# Refining a minibinder against an HTH asnC-type protein

The target was an HTH asnC-type domain-containing protein from Lentisphaerota.

Target sequence: MTLDPLDKKLISILNRNGRENNSDIARELSISEGTVRNRIKKLTDSGILKVSGLLNPDTVPEKQLVFLGVKIAVSKDLRNLAEKISVLEGVQAAYITTGRYDIIVEVWLNVKYGLIQFLSETLASIDGITSTESFLIMKSYNKWISQEEE

Starting minibinder: SELEAELRRQYRRVRDVFKSFLEYFKERYPEEIDAEEWERKLAELELKDDFDEDELEDILDQLADLFNEFSEKTAPYIGGRVYVILESMPPPQ

Predicted complex (target, then binder):
Amino acid sequence: MTLDPLDKKLISILNRNGRENNSDIARELSISEGTVRNRIKKLTDSGILKVSGLLNPDTVPEKQLVFLGVKIAVSKDLRNLAEKISVLEGVQAAYITTGRYDIIVEVWLNVKYGLIQFLSETLASIDGITSTESFLIMKSYNKWISQEEE
Amino acid sequence: SELEAELRRQYRRVRDVFKSFLEYFKERYPEEIDAEEWERKLAELELKDDFDEDELEDILDQLADLFNEFSEKTAPYIGGRVYVILESMPPPQ
């Protein structure tokens, strides 16, 4: 799917203010509300745009942001393992990488027992992971978190 | 101050993570890991209400060092190491 100039302007408005309502966007862009609504729906349905509220992870005292480096045993399993990890509770993102680790995982977990349970139970139950290194993020700059319903 | 409040939040987060690990090892590996020894060491790192910024940074560094030492010894039981890395100085402009 290719973004046209109107899509780019619409996205820019929503990146600046995700709460901008359709009538205000329509006025700014000199188009109908129906066009705004249909364009937004097209962008979100296609997975190009996500509009959501985000949290500053440093302000949520009961949660802890953790980055994990994961090494796997067999390189042919890489995609399947990354996909399996990506849907685990608390996982914000999973990345296939090059270098020291095979998969980087970003998790948003309860301070009490979240990380130890993730390591000792959740990841331990996945065959094919050979080792992990976890980094507790003590201070973040420009990081915004999408919090799942619990 | 905002920095003092932030440092206190960081301290409490690391402490609470550390406590949860200690409870896990006390239950799951009581003969392999002397969790009570580590609990005693943790108890010596008391956060006080009247700590200034320098004292907060110092106790947080000591807590992070203790947790990282514990994590090195316990890594084989949980599939890897867990690190706390701290910055005690403001970033350069």

All structures and binding outcomes here were computed predictions, not measurements.

## The start of the binder's first helix

The first design, p.Glu6Tyr, replaced a glutamate that formed a salt bridge with target Lys139. Relative to the starting binder, the predicted interaction was neither stronger nor weaker. Tyrosine lay against Lys139 and hydrogen-bonded to the backbone of target Met138, perhaps offsetting the lost charge pair. The starting binder remained the incumbent, the best design so far.

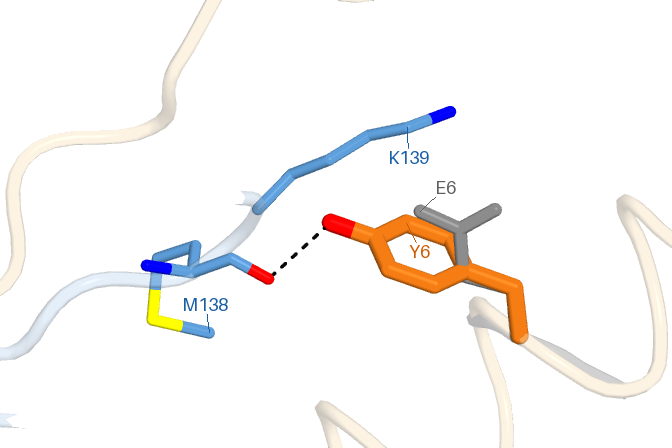
The p.Glu6Tyr site, with the old side chain gray, the new one orange, and target Met138 and Lys139 blue. The close-ups each come from a single predicted structure, whose polar contacts are dashed; the description keeps to bonds found in a majority of the models.

Next, p.Arg9Lys changed an arginine that hydrogen-bonded to the backbone of target Asp58. The binder was predicted to stick just as before. Lysine, also a positively charged donor, made the same bond.

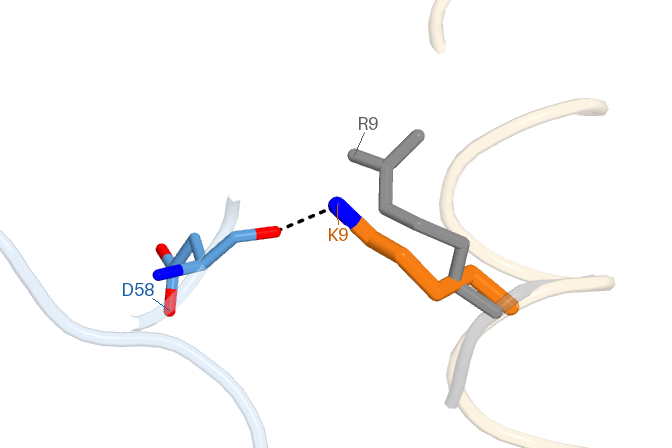
The p.Arg9Lys site with target Asp58.

With p.Glu6Trp, the salt-bridge partner of target Lys139 changed again. The computed effect on binding was negligible. Tryptophan touched target Met138 and Lys139, suggesting that the charge pair was replaceable.

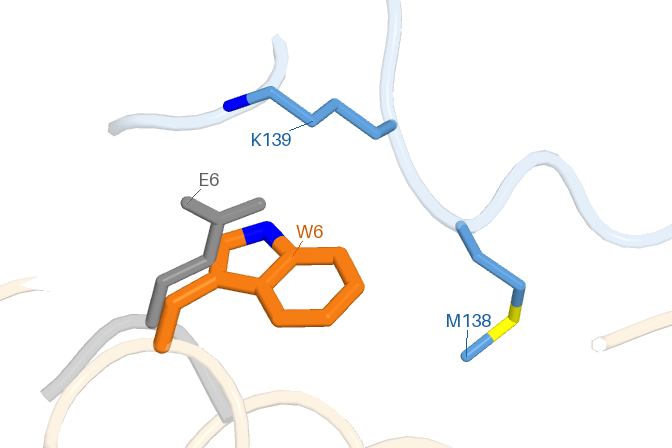
The p.Glu6Trp site with target Met138 and Lys139.

## The aromatic residues of the first helix

In p.Phe21Leu + p.Phe25Tyr, the first phenylalanine had rested against target Leu115 and Ile116, while the second had no lasting target contact. This variant was expected to bind far less avidly than the incumbent. Leu21 reached only Ile116, and Tyr25 stayed uninvolved. Lost hydrophobic contact may explain the drop, though a buried hydroxyl at position 25 could also have disturbed the binder's fold.

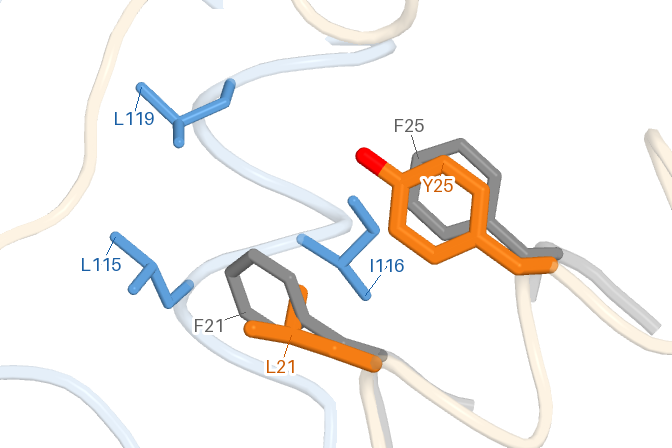
The p.Phe21Leu + p.Phe25Tyr sites with target Leu115, Ile116 and Leu119.

The mutation p.Tyr24Arg replaced a ring lying against target Ile116 and Ser120. The modelled interaction was weaker than the incumbent's. Arginine still touched Ile116 and formed a salt bridge with target Glu121, but binder Asp16 and Ser20 lost contacts. The new charge pair apparently could not replace a flat ring.

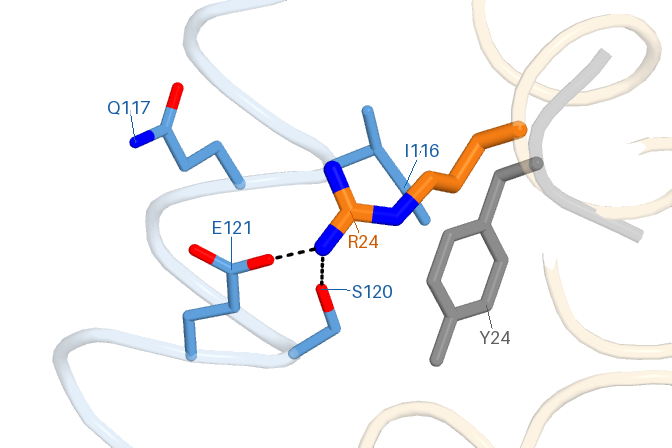
The p.Tyr24Arg site with target Ile116, Ser120 and Glu121.

Then p.Tyr24Phe removed only the hydroxyl from that ring. The binder was predicted to hold on about as tightly as before. Phenylalanine still met target Ile116 and Ser120, implying that the ring was what mattered.

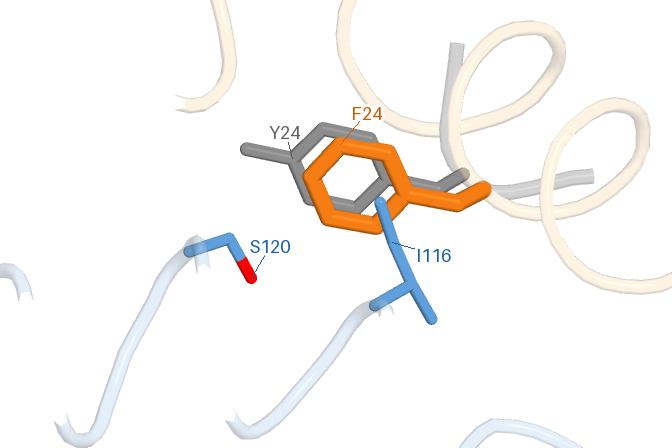
The p.Tyr24Phe site with target Ile116 and Ser120.

## The middle of the first helix

In p.Arg13Lys + p.Val17Ile, the arginine had hydrogen-bonded to the target backbone at Pro57, Val60 and Lys63, and the valine had touched target Val111 and Leu136. The predicted effect on binding was favorable, and this design became the incumbent. Lys13 gave up the Pro57 bond but settled against target Pro61 and Val111, while Ile17 additionally reached target Gln64. Closer packing probably helped, though neither mutation was tested alone.

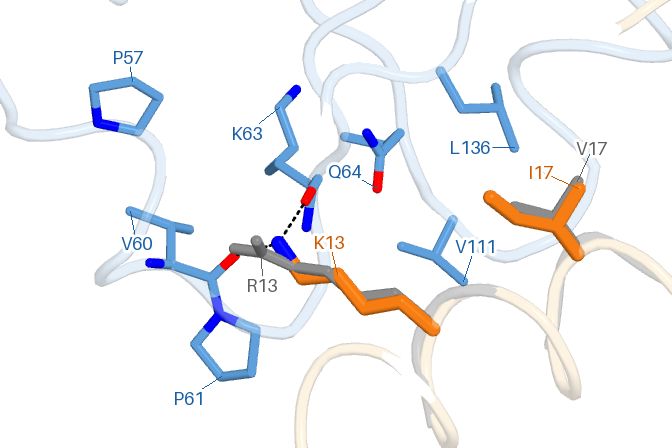
The p.Arg13Lys + p.Val17Ile sites with target Pro57, Val60, Pro61, Lys63, Gln64, Val111 and Leu136.

The pair p.Glu6Asp + p.Lys13Met altered the partner of target Lys139 and the lysine bonded to target Val60 and Lys63. This variant was expected to bind less avidly than the new incumbent. Asp6 kept the salt bridge, whereas Met13 shifted to target Gln64 and Met138. Methionine's side chain cannot donate hydrogen bonds, making it the likelier cause.

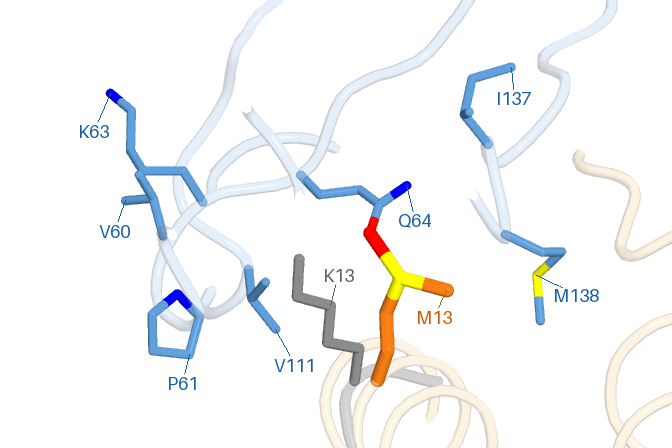
The p.Lys13Met site with target Val60, Lys63, Gln64 and Met138.

## Between the C-terminal loop and the first helix

In the binder's loop, p.Val82Ile enlarged a valine touching target Leu115, Ser134 and Leu136. Predicted binding strength stayed level with the incumbent's. Isoleucine also reached target Leu119, so there seemed to be room for another carbon but little reward.

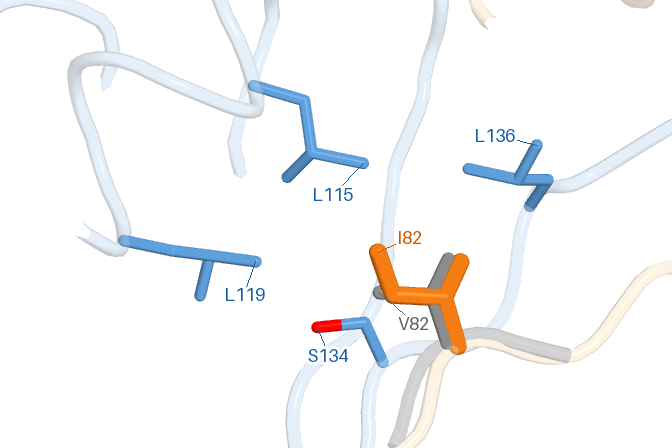
The p.Val82Ile site with target Leu115, Leu119, Ser134 and Leu136.

Back on the helix, p.Glu6Leu removed the charge facing target Lys139. The binder was predicted to stick much as before. Leucine still leaned against that lysine, further evidence that the salt bridge was optional.

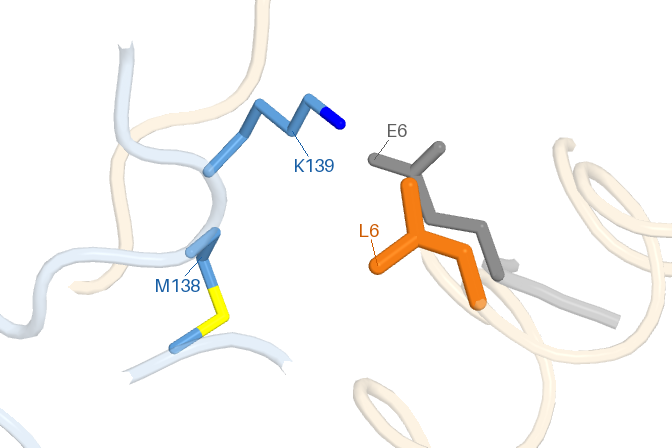
The p.Glu6Leu site with target Met138 and Lys139.

Before p.Arg9His + p.Ile17Trp, the incumbent's arginine only grazed target Asp58, and its isoleucine sat among target Gln64, Val111 and Leu136. The computed effect on binding was strongly unfavorable. His9 found no stable partner, Trp17 traded Val111 for target Met138, and binder Gln10 and Lys13 lost bonds to the target backbone. The bulky indole may have displaced its neighbors, although histidine could have contributed.

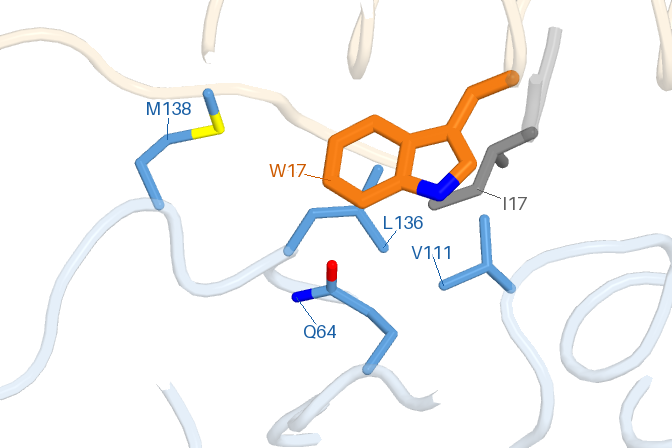
The p.Ile17Trp site with target Gln64, Val111, Leu136 and Met138.

The design p.Glu23Tyr + p.Ile85Val changed a glutamate hydrogen-bonded to target Tyr113 and an isoleucine touching target Phe135. It was expected to bind about as well as the incumbent. Tyr23 met Tyr113 without the hydrogen bond, and Val85 merely brushed target Leu136 and Met138. The contacts did not explain why these losses cost so little.

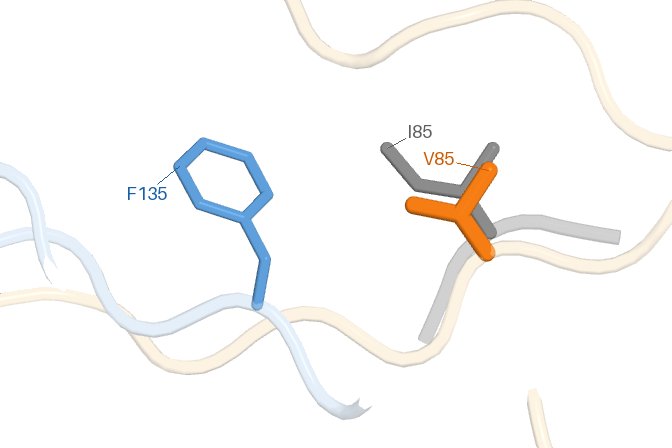
The p.Ile85Val site with target Phe135.

## The target's strand edge and the neighboring surface

The mutation p.Gly80Val added a side chain where glycine had skimmed target Thr132. The modelled interaction was far weaker than the incumbent's. Valine contacted target Leu119 and Thr132, but binder Gln10 lost its bond to target Met138, and binder Ser20 and Glu23 lost interactions with target Tyr113. A branched residue in this loop may have shifted the whole binder.

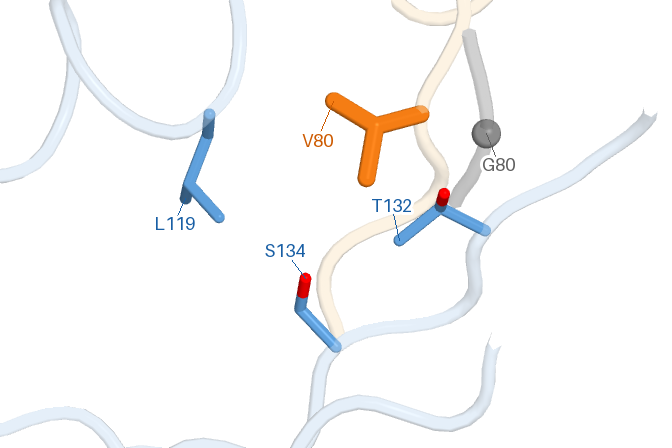
The p.Gly80Val site with target Leu119, Thr132 and Ser134.

In p.Phe21Tyr + p.Arg81Phe, the phenylalanine had covered target Leu115 and Ile116. The arginine had formed a salt bridge with target Glu133 and backbone hydrogen bonds with target Thr132 and Ser134. The binder was predicted to stick much less tightly. Phe81 kept the backbone bonds without the salt bridge, while Tyr21 lost Leu115, as Leu21 had. A hydroxyl may suit that greasy patch poorly, but the two mutations were not separated.

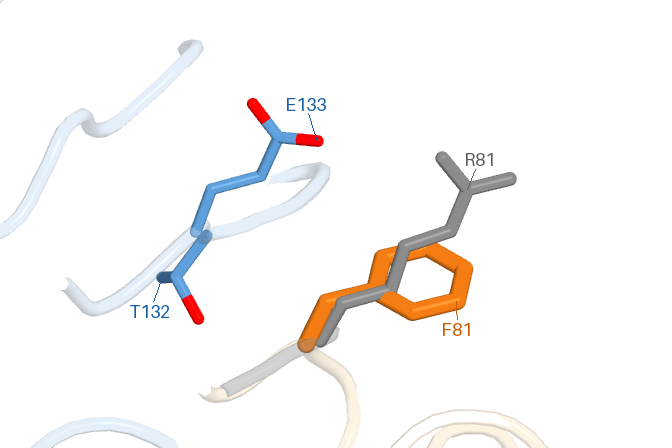
The p.Arg81Phe site with target Thr132 and Glu133.

The pair p.Gly79Ile + p.Tyr83Gln changed residues bonded backbone to backbone with the target, glycine at Thr132 and tyrosine at Ser134 and Leu136. The tyrosine also lay against target Glu133 and Phe135. The predicted effect on binding was unfavorable. Those contacts all survived, Ile79 reached target Ile129 and Thr130, and Gln83 hydrogen-bonded to Glu133, so the contacts left the decline unexplained. Losing glycine's flexibility or tyrosine's broad ring might have been responsible.

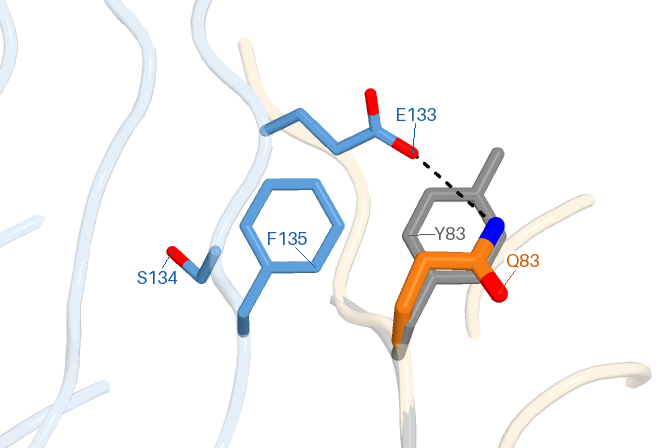
The p.Tyr83Gln site with target Glu133, Ser134 and Phe135.

On the helix, p.Arg9Leu + p.Glu23Asp replaced the arginine grazing target Asp58 and the glutamate bonded to target Tyr113. This variant was expected to bind more avidly than the incumbent, and took its place. Leu9 rested on target Pro61, Asp23 kept the Tyr113 hydrogen bond, and binder Asp16 reached target Lys112. Either the nonpolar contact with proline or the shorter, less mobile acid could have helped.

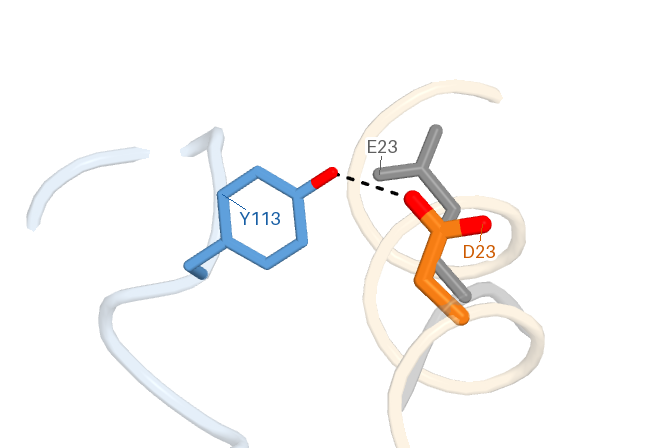
The p.Glu23Asp site with target Tyr113.

On that background, p.Arg81Pro replaced an arginine that paired with target Glu133 and made backbone bonds to target Thr132 and Ser134, while sitting near target Arg100. The predicted interaction was stronger, and the mutation was kept. Proline touched Glu133 and retained the Ser134 bond, but lost the salt bridge and the Thr132 bond. Stiffening the loop and relieving repulsion from Arg100 plausibly outweighed those losses.

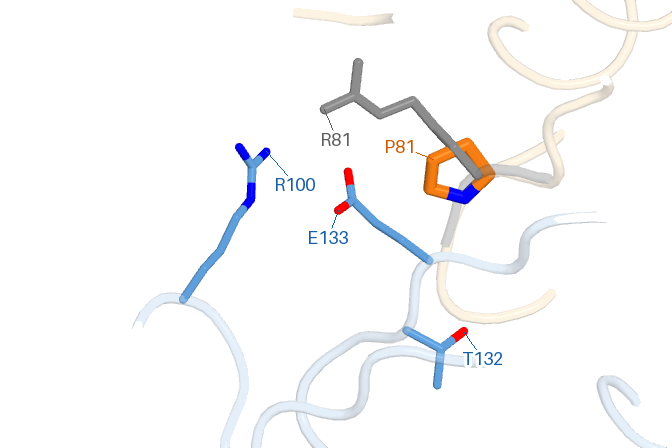
The p.Arg81Pro site with target Arg100, Thr132 and Glu133.

## The whole interface

The best design carried p.Arg9Leu + p.Arg13Lys + p.Val17Ile + p.Glu23Asp + p.Arg81Pro. It was predicted to bind far better than the starting binder, with a confidently modelled interface.

Final sequence: SELEAELRLQYRKVRDIFKSFLDYFKERYPEEIDAEEWERKLAELELKDDFDEDELEDILDQLADLFNEFSEKTAPYIGGPVYVILESMPPPQ

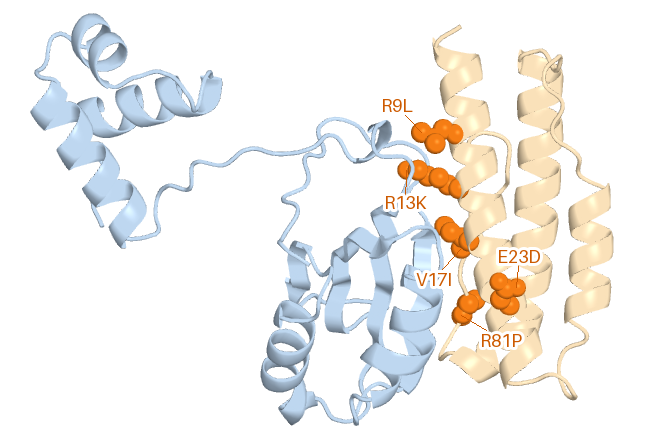
The final complex, with the target pale blue, the binder pale orange and the mutated side chains as orange spheres.

Along the binder's first helix, the predictions favored lysine at 13, donating hydrogen bonds to the target backbone, together with isoleucine at 17 against target Val111 and Leu136. They also favored leucine at 9 beside target Pro61, together with aspartate at 23 beside target Tyr113. The patch around target Leu115 and Ile116 appeared to want phenylalanine at 21 and an aromatic ring at 24. Position 6 tolerated varied side chains.

In the binder's loop, the predictions favored backbone pairing with the target strand from Thr132 to Leu136. The best design did this with glycines at 79 and 80, proline at 81, a branched hydrophobic residue at 82 and tyrosine at 83.

The clearest choices to avoid were valine at 80 and arginine at 24. Methionine at 13, tryptophan at 17, and replacements at 21, 79 and 83 were also suspect, though each was tested only alongside another mutation.